The site chosen on the phage gp6-like head-tail connector protein from Mesorhizobium posed a problem of shape and solvation. Its helices and adjoining loops presented mostly alanine, leucine and proline, which offer no side-chain hydrogen bonds, interspersed with a few polar and charged groups. A binder had to cover the nonpolar surface while accommodating those groups. All structures and binding outcomes described here were computed, and none was measured in an assay.

The target sequence was: MLAPVRIEDPEDTPVSLDDVKLHCRVDFDDDDVLLEAFLDAATAHMEKMLDIALVTQTWRQDFDSFKCLRLVKGRAQSEGLVVEYWDSANAEQTLPGPTYRMLVDSVGPYVAIAPGSTWPQVYCRPDAVSVSYVAGSSPEGVPAALKAAILLHVAHLYQNREAVTVDAVSNFLPLGYEALIWPFKKVGL

The starting design, a 92-residue minibinder, was: GLSDEELKELLKEEMKYFMVFLKYLREELKKEGYSDEEIKAILKKFMINYLEFLKEKGFDNYEEYYLFLKAVAKFDDMSFEEFEEYFYKEFR

This is the structural model for those sequences.
Amino acid sequence: MLAPVRIEDPEDTPVSLDDVKLHCRVDFDDDDVLLEAFLDAATAHMEKMLDIALVTQTWRQDFDSFKCLRLVKGRAQSEGLVVEYWDSANAEQTLPGPTYRMLVDSVGPYVAIAPGSTWPQVYCRPDAVSVSYVAGSSPEGVPAALKAAILLHVAHLYQNREAVTVDAVSNFLPLGYEALIWPFKKVGL
Amino acid sequence: GLSDEELKELLKEEMKYFMVFLKYLREELKKEGYSDEEIKAILKKFMINYLEFLKEKGFDNYEEYYLFLKAVAKFDDMSFEEFEEYFYKEFR
């Protein structure tokens, strides 16, 4: 499996800038760019730590065969799933949707052959099969605990913003942050 | 690395951090329309998970762990504001 690639970025954030400003007790606009940067950093950090997509985004994963089509991003949606491949003549093909389906096991989402179908032959190349899929939800669909953790993270960065230029980032996310997201790690996502 | 005294102070600060998280979570759940009863149950579930996490990390050798365990046991009989007061009084 080649490295996953995000091909469509989210168009929204898991919490609004107004919510961030409320929790940071900011009633002015001068720090909006800074707060947005902190929100983007906190969002990216959580997505990395949990290996999930929070707000709707599109990912692609390339495989050398149909053997094991494990999707790495948690919160993957079955709708919008597209499978492409290079056939034995090295020609690009799109697999019809009824040929496959997304299933979820204890490890997470994967693409399986549909009953009564078979995988086609592929050309021998490291990117012989390509799966594109949507992961995440609307901001309203993001779990409240994850939104709270993002808000707390941003508030801490903002409270310590002068120290961030000197010493802050390495000291911010102690044992406590891991504890907050720990229940979401154990779901096997 | 850290001495026992340093780990004890770190644990206290981490528990204060967790209390702020509970406050933020309560506010998010209120915005989503959860009842006070539902919120209380969810918060307690996070408190129990937090104690399990601390035990997994070996922090059940400190009195602060057992002080928090005692607070969680009393939570059912308290408002969240009463619980906050109780916690900060105990964890000065």

This design, which met the target mainly through its first two helices, was the initial baseline. Each variant carried one or more swaps in the binder and replaced the baseline only if it was predicted to bind better.

The first variant, Phe46→Ile, altered a second-helix residue that rested on target Ala145. With this swap in place, the target was predicted to be engaged far worse than by the baseline. No reliable bound arrangement emerged. The shorter, β-branched isoleucine may have been unable to fill the space covered by the ring.

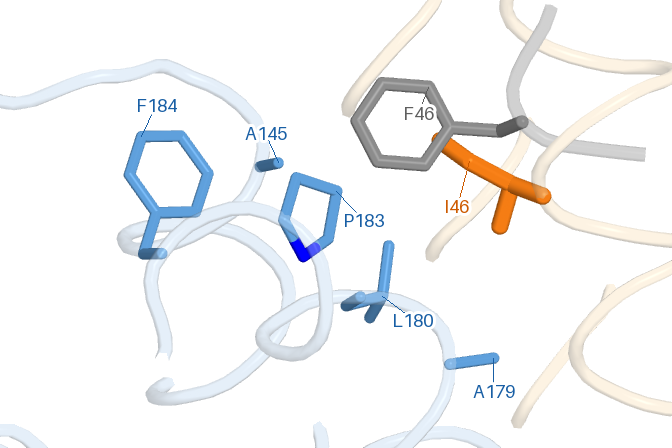
Phe46→Ile near target Ala145, Ala179, Leu180 and Pro183, with the old side chain gray, the new one orange and target residues blue. In every panel, a dashed line is a polar contact in that particular model; some don't hold up in repeat predictions, and the text doesn't count them.

Phe46→Ile + Phe53→Arg + Glu56→Arg + Phe59→Leu extended that change. Phe53 had lain against target Leu175, Glu178, Ala179 and Trp182, and Phe59 against Leu175, while Glu56 had no consistent partner. For predicted binding, the combination was strongly detrimental. Its placement was uncertain, and because Phe46→Ile alone had done the same, the other swaps could not be judged.

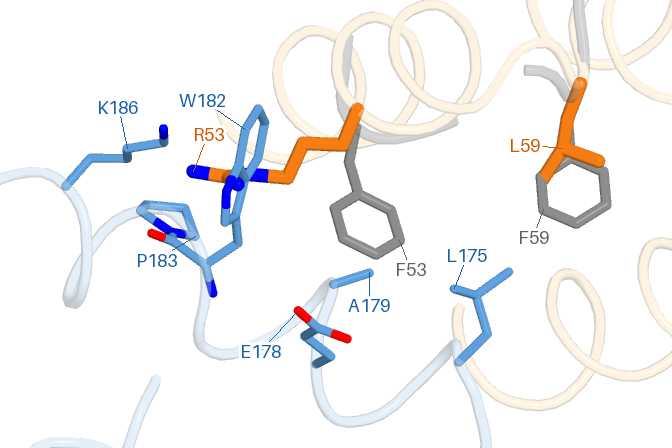
Phe53→Arg and Phe59→Leu, overlaid on the earlier pose, near target Leu175, Glu178, Ala179 and Trp182.

Leu25→Val + Phe46→Ile + Phe53→Tyr + Lys57→Arg also involved Leu25, which touched target Ala144 and Ala145, and Lys57, which formed a salt bridge with target Glu178. It seemed from the prediction that this set was highly unfavorable to binding. The binder found no definite position. Although the added swaps were conservative, they evidently did not compensate for isoleucine at position 46.

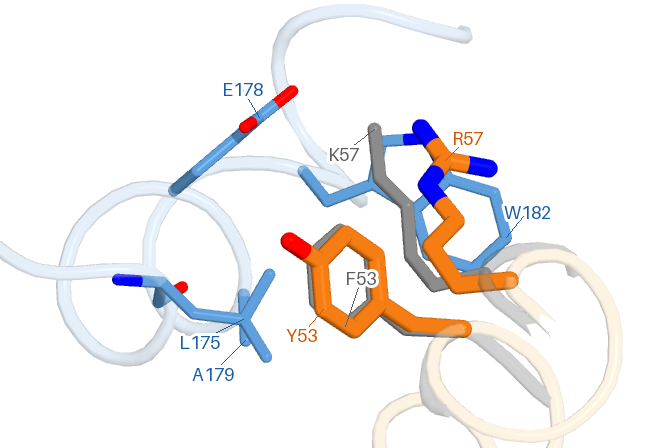
Phe53→Tyr and Lys57→Arg, overlaid on the earlier pose, near target Leu175, Glu178, Ala179 and Trp182.

Glu14→Pro replaced a first-helix residue that lay against target Pro174 and Leu175 and hydrogen-bonded to the backbone of Gly176. Once it was introduced, the modelled interaction weakened greatly, leaving no dependable complex. Proline has no polar side chain with which to bond to that backbone, and it may also have distorted the binder's helix.

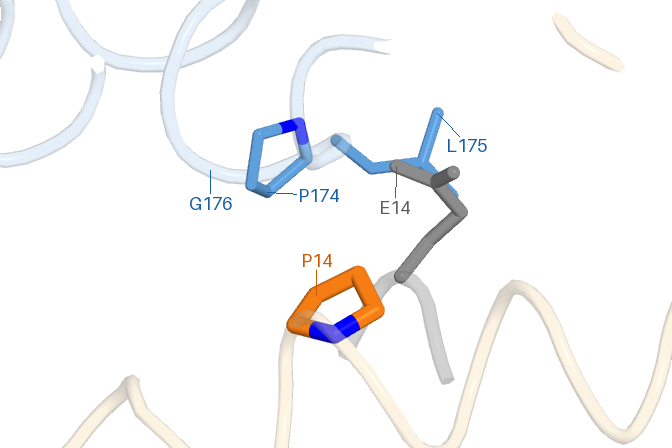
Glu14→Pro beside target Pro174, Leu175 and Gly176.

Phe21→Leu changed a ring that sat among target Ala145, Ala148, Ala149 and Leu180. With leucine there, the target was expected to be engaged much less well, and the docking was unresolved. Since both residues are hydrophobic, the difficulty was perhaps one of shape, a branched side chain fitting poorly where this baseline had placed a flat one.

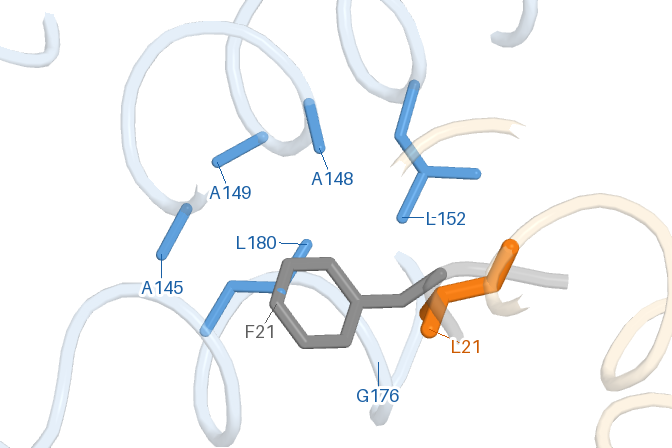
Phe21→Leu among target Ala145, Ala148, Ala149 and Leu180.

Leu29→Phe + Glu32→Leu + Lys57→Leu + Phe59→Trp affected both flanks of the interface. Leu29 and Phe59 had touched target Ala144 and Leu175, respectively, while Glu32 and Lys57 had paired with target Lys147 and Glu178. For computed binding, these swaps were severely detrimental. No trustworthy contacts could be assigned. Lost charge pairing or added bulk could have been responsible, but no swap was isolated.

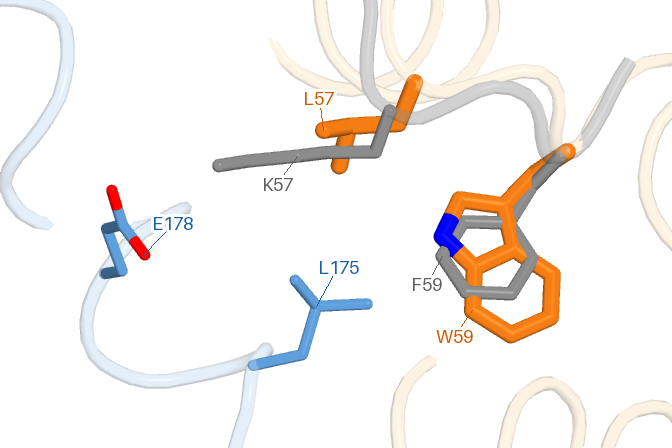
Lys57→Leu and Phe59→Trp, overlaid on the earlier pose, near target Leu175 and Glu178.

Tyr17→Arg exchanged a side chain that leaned on target Leu152. The swap appeared very unfavorable to predicted binding, and the binder could not be placed with confidence. A plausible reason was the cost of stripping water from a guanidinium group to set it against a nonpolar surface.

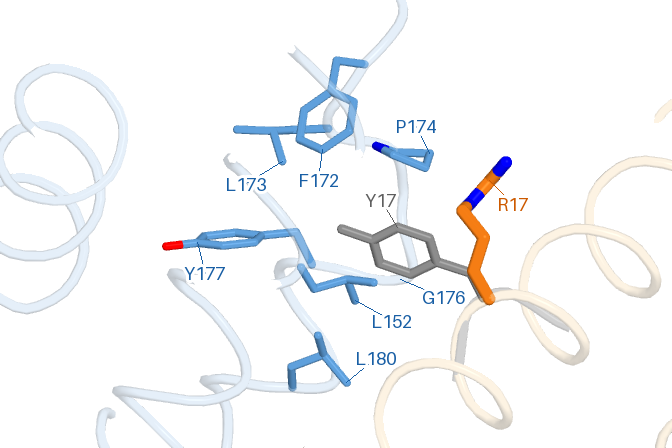
Tyr17→Arg, overlaid on the earlier pose, near target Leu152, Pro174 and Leu180.

Glu14→Lys reversed the charge beside target Pro174, Leu175 and Gly176. Once lysine was introduced, the predicted interaction weakened sharply, with no settled binding mode. This target segment leads into a helix, where free backbone NH groups typically favor a hydrogen-bond acceptor. Glutamate could have served that role, whereas the lysine side chain can only donate.

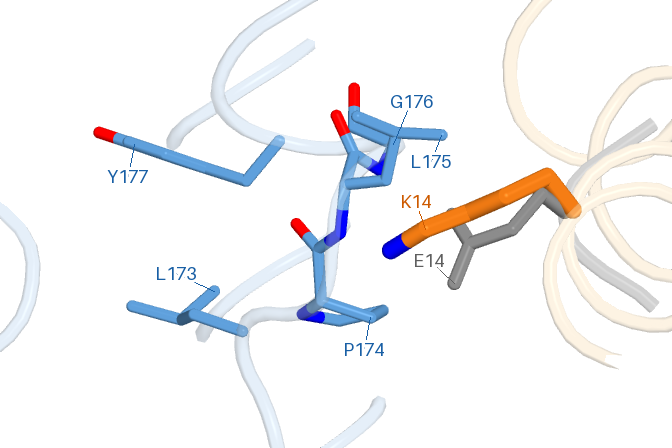
Glu14→Lys, overlaid on the earlier pose, beside target Pro174, Leu175 and Gly176.

Glu14→Phe + Tyr17→Phe + Phe21→Tyr + Glu27→Val altered the binder's contacts with the target's Pro174–Gly176 segment, Leu152 and the alanines around Ala148, along with Glu27, which only grazed target His23. With these in place, modelled engagement was far poorer than the baseline's. The complex was ill defined. Losing the Glu14 carboxylate was a likely contributor, although the other swaps could not be excluded.

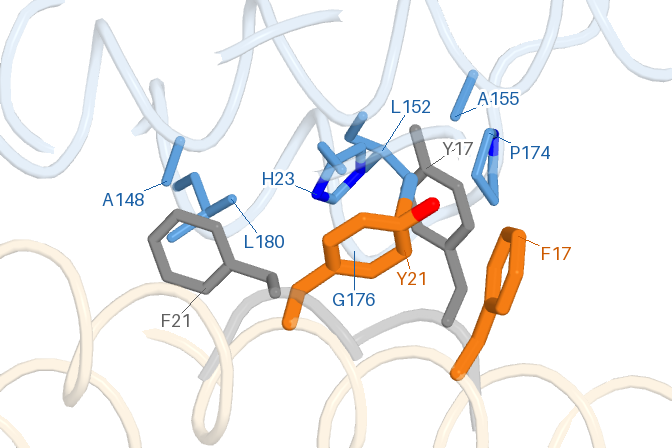
Phe21→Tyr and Tyr17→Phe near target Ala148, Leu152, Pro174 and Leu180.

In Val20→His + Glu27→Thr + Glu28→Asn + Glu32→Phe, Val20 had touched target Leu152, and Glu27 had brushed His23. Glu28 had lain on target Leu151, near the like-charged Asp19, and Glu32 had paired with Lys147. For expected binding, the set was markedly detrimental, yielding no credible pose. Any relief of repulsion may have been outweighed by the lost salt bridge or by a polar ring at position 20.

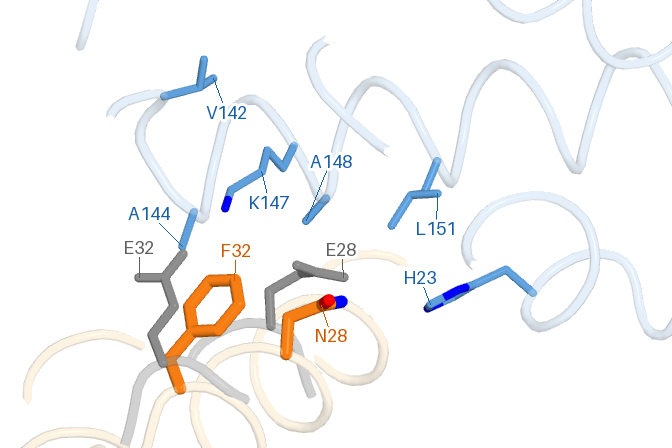
Glu28→Asn and Glu32→Phe, overlaid on the earlier pose, near target Ala144, Lys147 and Leu151.

Tyr50→Phe removed the hydroxyl from a ring that contacted target Ala179. It seemed that this swap was favorable to predicted binding, and the variant became the baseline. Phe50 itself had no persistent target contact, but binder Tyr17 gained a hydrogen bond to target His156, and Phe53 moved from target Glu178 toward Gly176. Binder Glu28 and Phe59 lost their contacts with target Leu151 and Leu175, respectively. The benefit was probably indirect, and these changes did not clearly explain it.

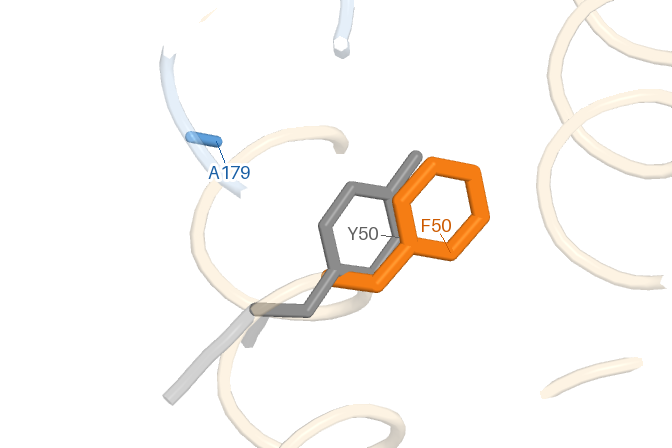
Tyr50→Phe beside target Ala179.

Glu14→Gln neutralized a residue that, in the new baseline, touched target Pro174 and Leu175 and hydrogen-bonded to the backbone of both Leu175 and Gly176. Once it was introduced, the computed interaction weakened. Gln14 still touched Leu175 and bonded to Gly176, but lost Pro174 and the Leu175 hydrogen bond. Binder Tyr17 also left target His156 for Leu152. An amide apparently replaced the carboxylate only in part, consistent with a preference for a charged acceptor, and Glu14 was retained.

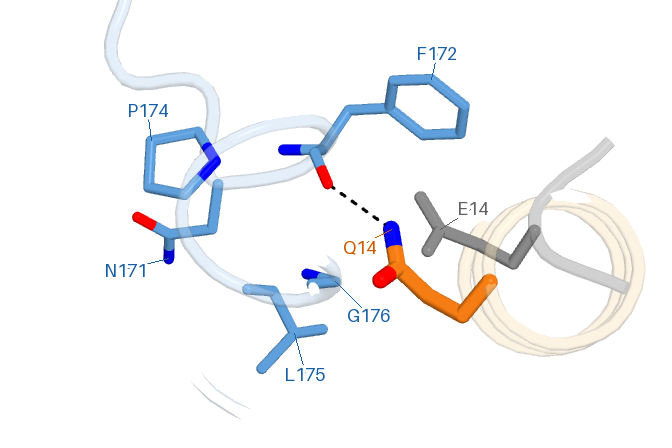
Glu14→Gln beside target Pro174, Leu175 and Gly176.

Leu10→Ile + Tyr17→Leu + Phe21→Ala + Asn49→Arg came next. Leu10 had touched target Leu175, Tyr17 had met His156 and Pro174, and Phe21 had covered Ala145, Ala148, Ala149 and Leu180, while Asn49 lacked a regular partner. With these swaps in place, the target was predicted to be engaged better, and all four entered the baseline.

The binder shifted on the target. Ile10 reached target Val169, Leu17 lay on Leu152, Ala155 and His156, and Ala21 touched Leu152. Arg49 formed a salt bridge with target Glu178 and rested along Ala179 and Trp182. Binder Glu13 and Glu14 gained hydrogen bonds to target Gln159 and His156, respectively, although Glu14 lost its bond to Gly176 and Tyr24 its bond to the His23 backbone. Smaller side chains at positions 17 and 21 may have let the helix settle differently, which could explain why alanine was accommodated here when leucine alone at 21 had not been. No single swap could be credited.

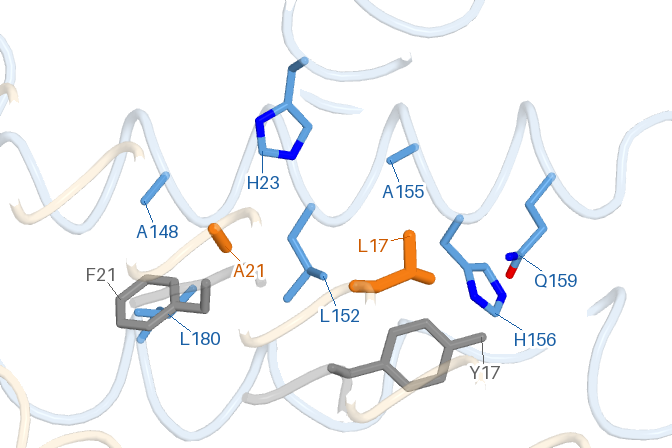
Phe21→Ala and Tyr17→Leu near target Ala148, Leu152, Ala155 and His156.

Leu17→Ile substituted an isomer for the residue spanning target Leu152, Ala155 and His156. For predicted binding, the swap was detrimental, and Leu17 stayed. Isoleucine kept only Leu152, and binder Glu14 lost its hydrogen bond to target His156. Branching nearer the backbone probably kept the side chain from spreading across this patch.

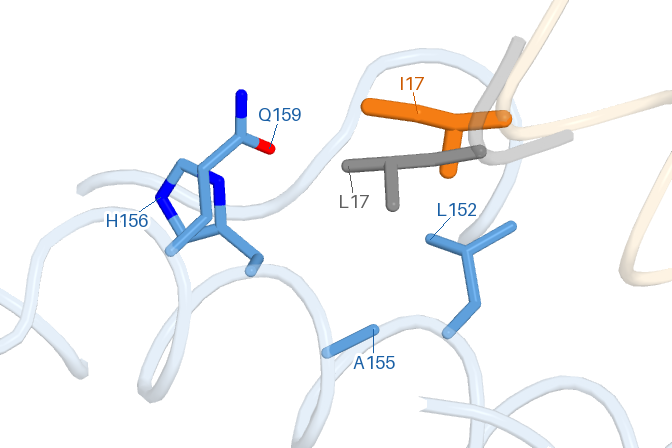
Leu17→Ile near target Leu152, Ala155 and His156.

Glu13→Gln neutralized the hydrogen-bond partner of target Gln159. It seemed that this swap was essentially inconsequential for modelled binding, so the baseline kept Glu13. The hydrogen bond survived, although binder Ile10 and Leu17 lost touch with target Val169 and Leu152, respectively. A neutral target amide can pair with either side chain, which suggested that charge mattered little here.

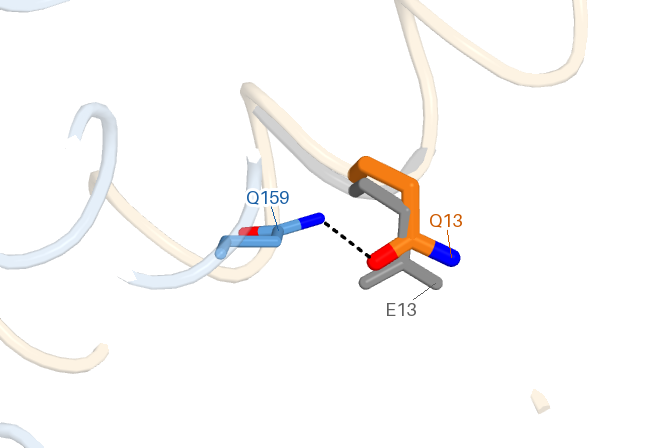
Glu13→Gln beside target Gln159.

Leu11→Met + Leu25→Asp + Phe53→Asp + Leu54→Ile changed four hydrophobic residues. Leu11 had just reached target Leu175, Leu25 had covered Ala144 and Ala145, Phe53 had touched Leu175 and Glu178, and Leu54 had rested on Leu175. Once these swaps were introduced, the predicted interaction weakened drastically, and no convincing complex remained. The aspartates were the likeliest cause, since both would have faced nonpolar surface and Asp53 would also have approached target Glu178, but neither was tested alone.

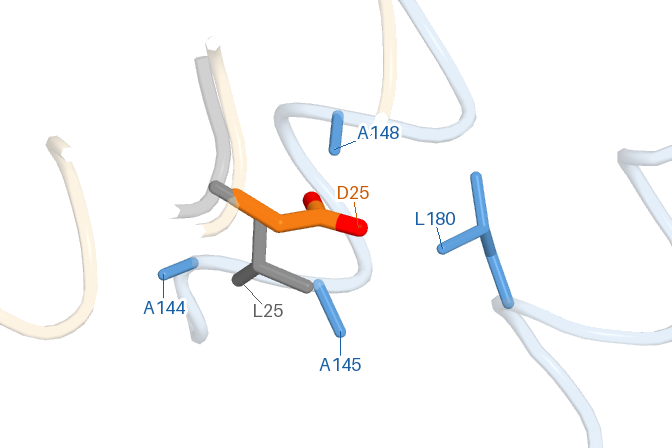
Leu25→Asp, overlaid on the earlier pose, near target Ala144, Ala145, Ala148 and Leu180.

The best design overall therefore carried Leu10→Ile + Tyr17→Leu + Phe21→Ala + Asn49→Arg + Tyr50→Phe. It was predicted to bind far better than the starting design, through a confidently modelled interface.

Its sequence was: GLSDEELKEILKEEMKLFMVALKYLREELKKEGYSDEEIKAILKKFMIRFLEFLKEKGFDNYEEYYLFLKAVAKFDDMSFEEFEEYFYKEFR

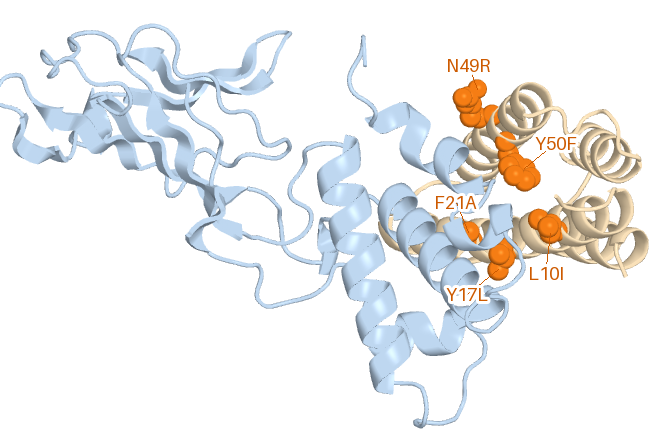
The final complex, with the target pale blue, the binder pale orange and side chains differing from the start as orange spheres.

Taken together, the predictions favored a closely fitted nonpolar center with specific polar partners around it. On the binder's first helix, this meant leucine rather than isoleucine at 17 against target Leu152, Ala155 and His156, accompanied in the shifted pose by a small Ala21. Binder Phe18, Tyr24 and Leu25 covered target Leu180, Ala148 and Ala144–Ala145, respectively. On the second helix, Phe46 spanned target Ala145, Ala179, Leu180 and Pro183, while Phe50, Phe53 and Leu54 joined the loop residue Phe59 around target Leu175.

Among polar positions, the predictions favored glutamate at binder position 14, facing target His156 and the Leu175 backbone, whereas either glutamate or glutamine served at 13 opposite target Gln159. Binder Arg49 and Glu28 complemented target Glu178 and Lys147, although their separate contributions were not established. The predictions disfavored replacing Glu14, β-branching at 17 or 46, leucine at 21 in the starting context and, as far as could be inferred, charged side chains against the target's alanine- and leucine-rich surface.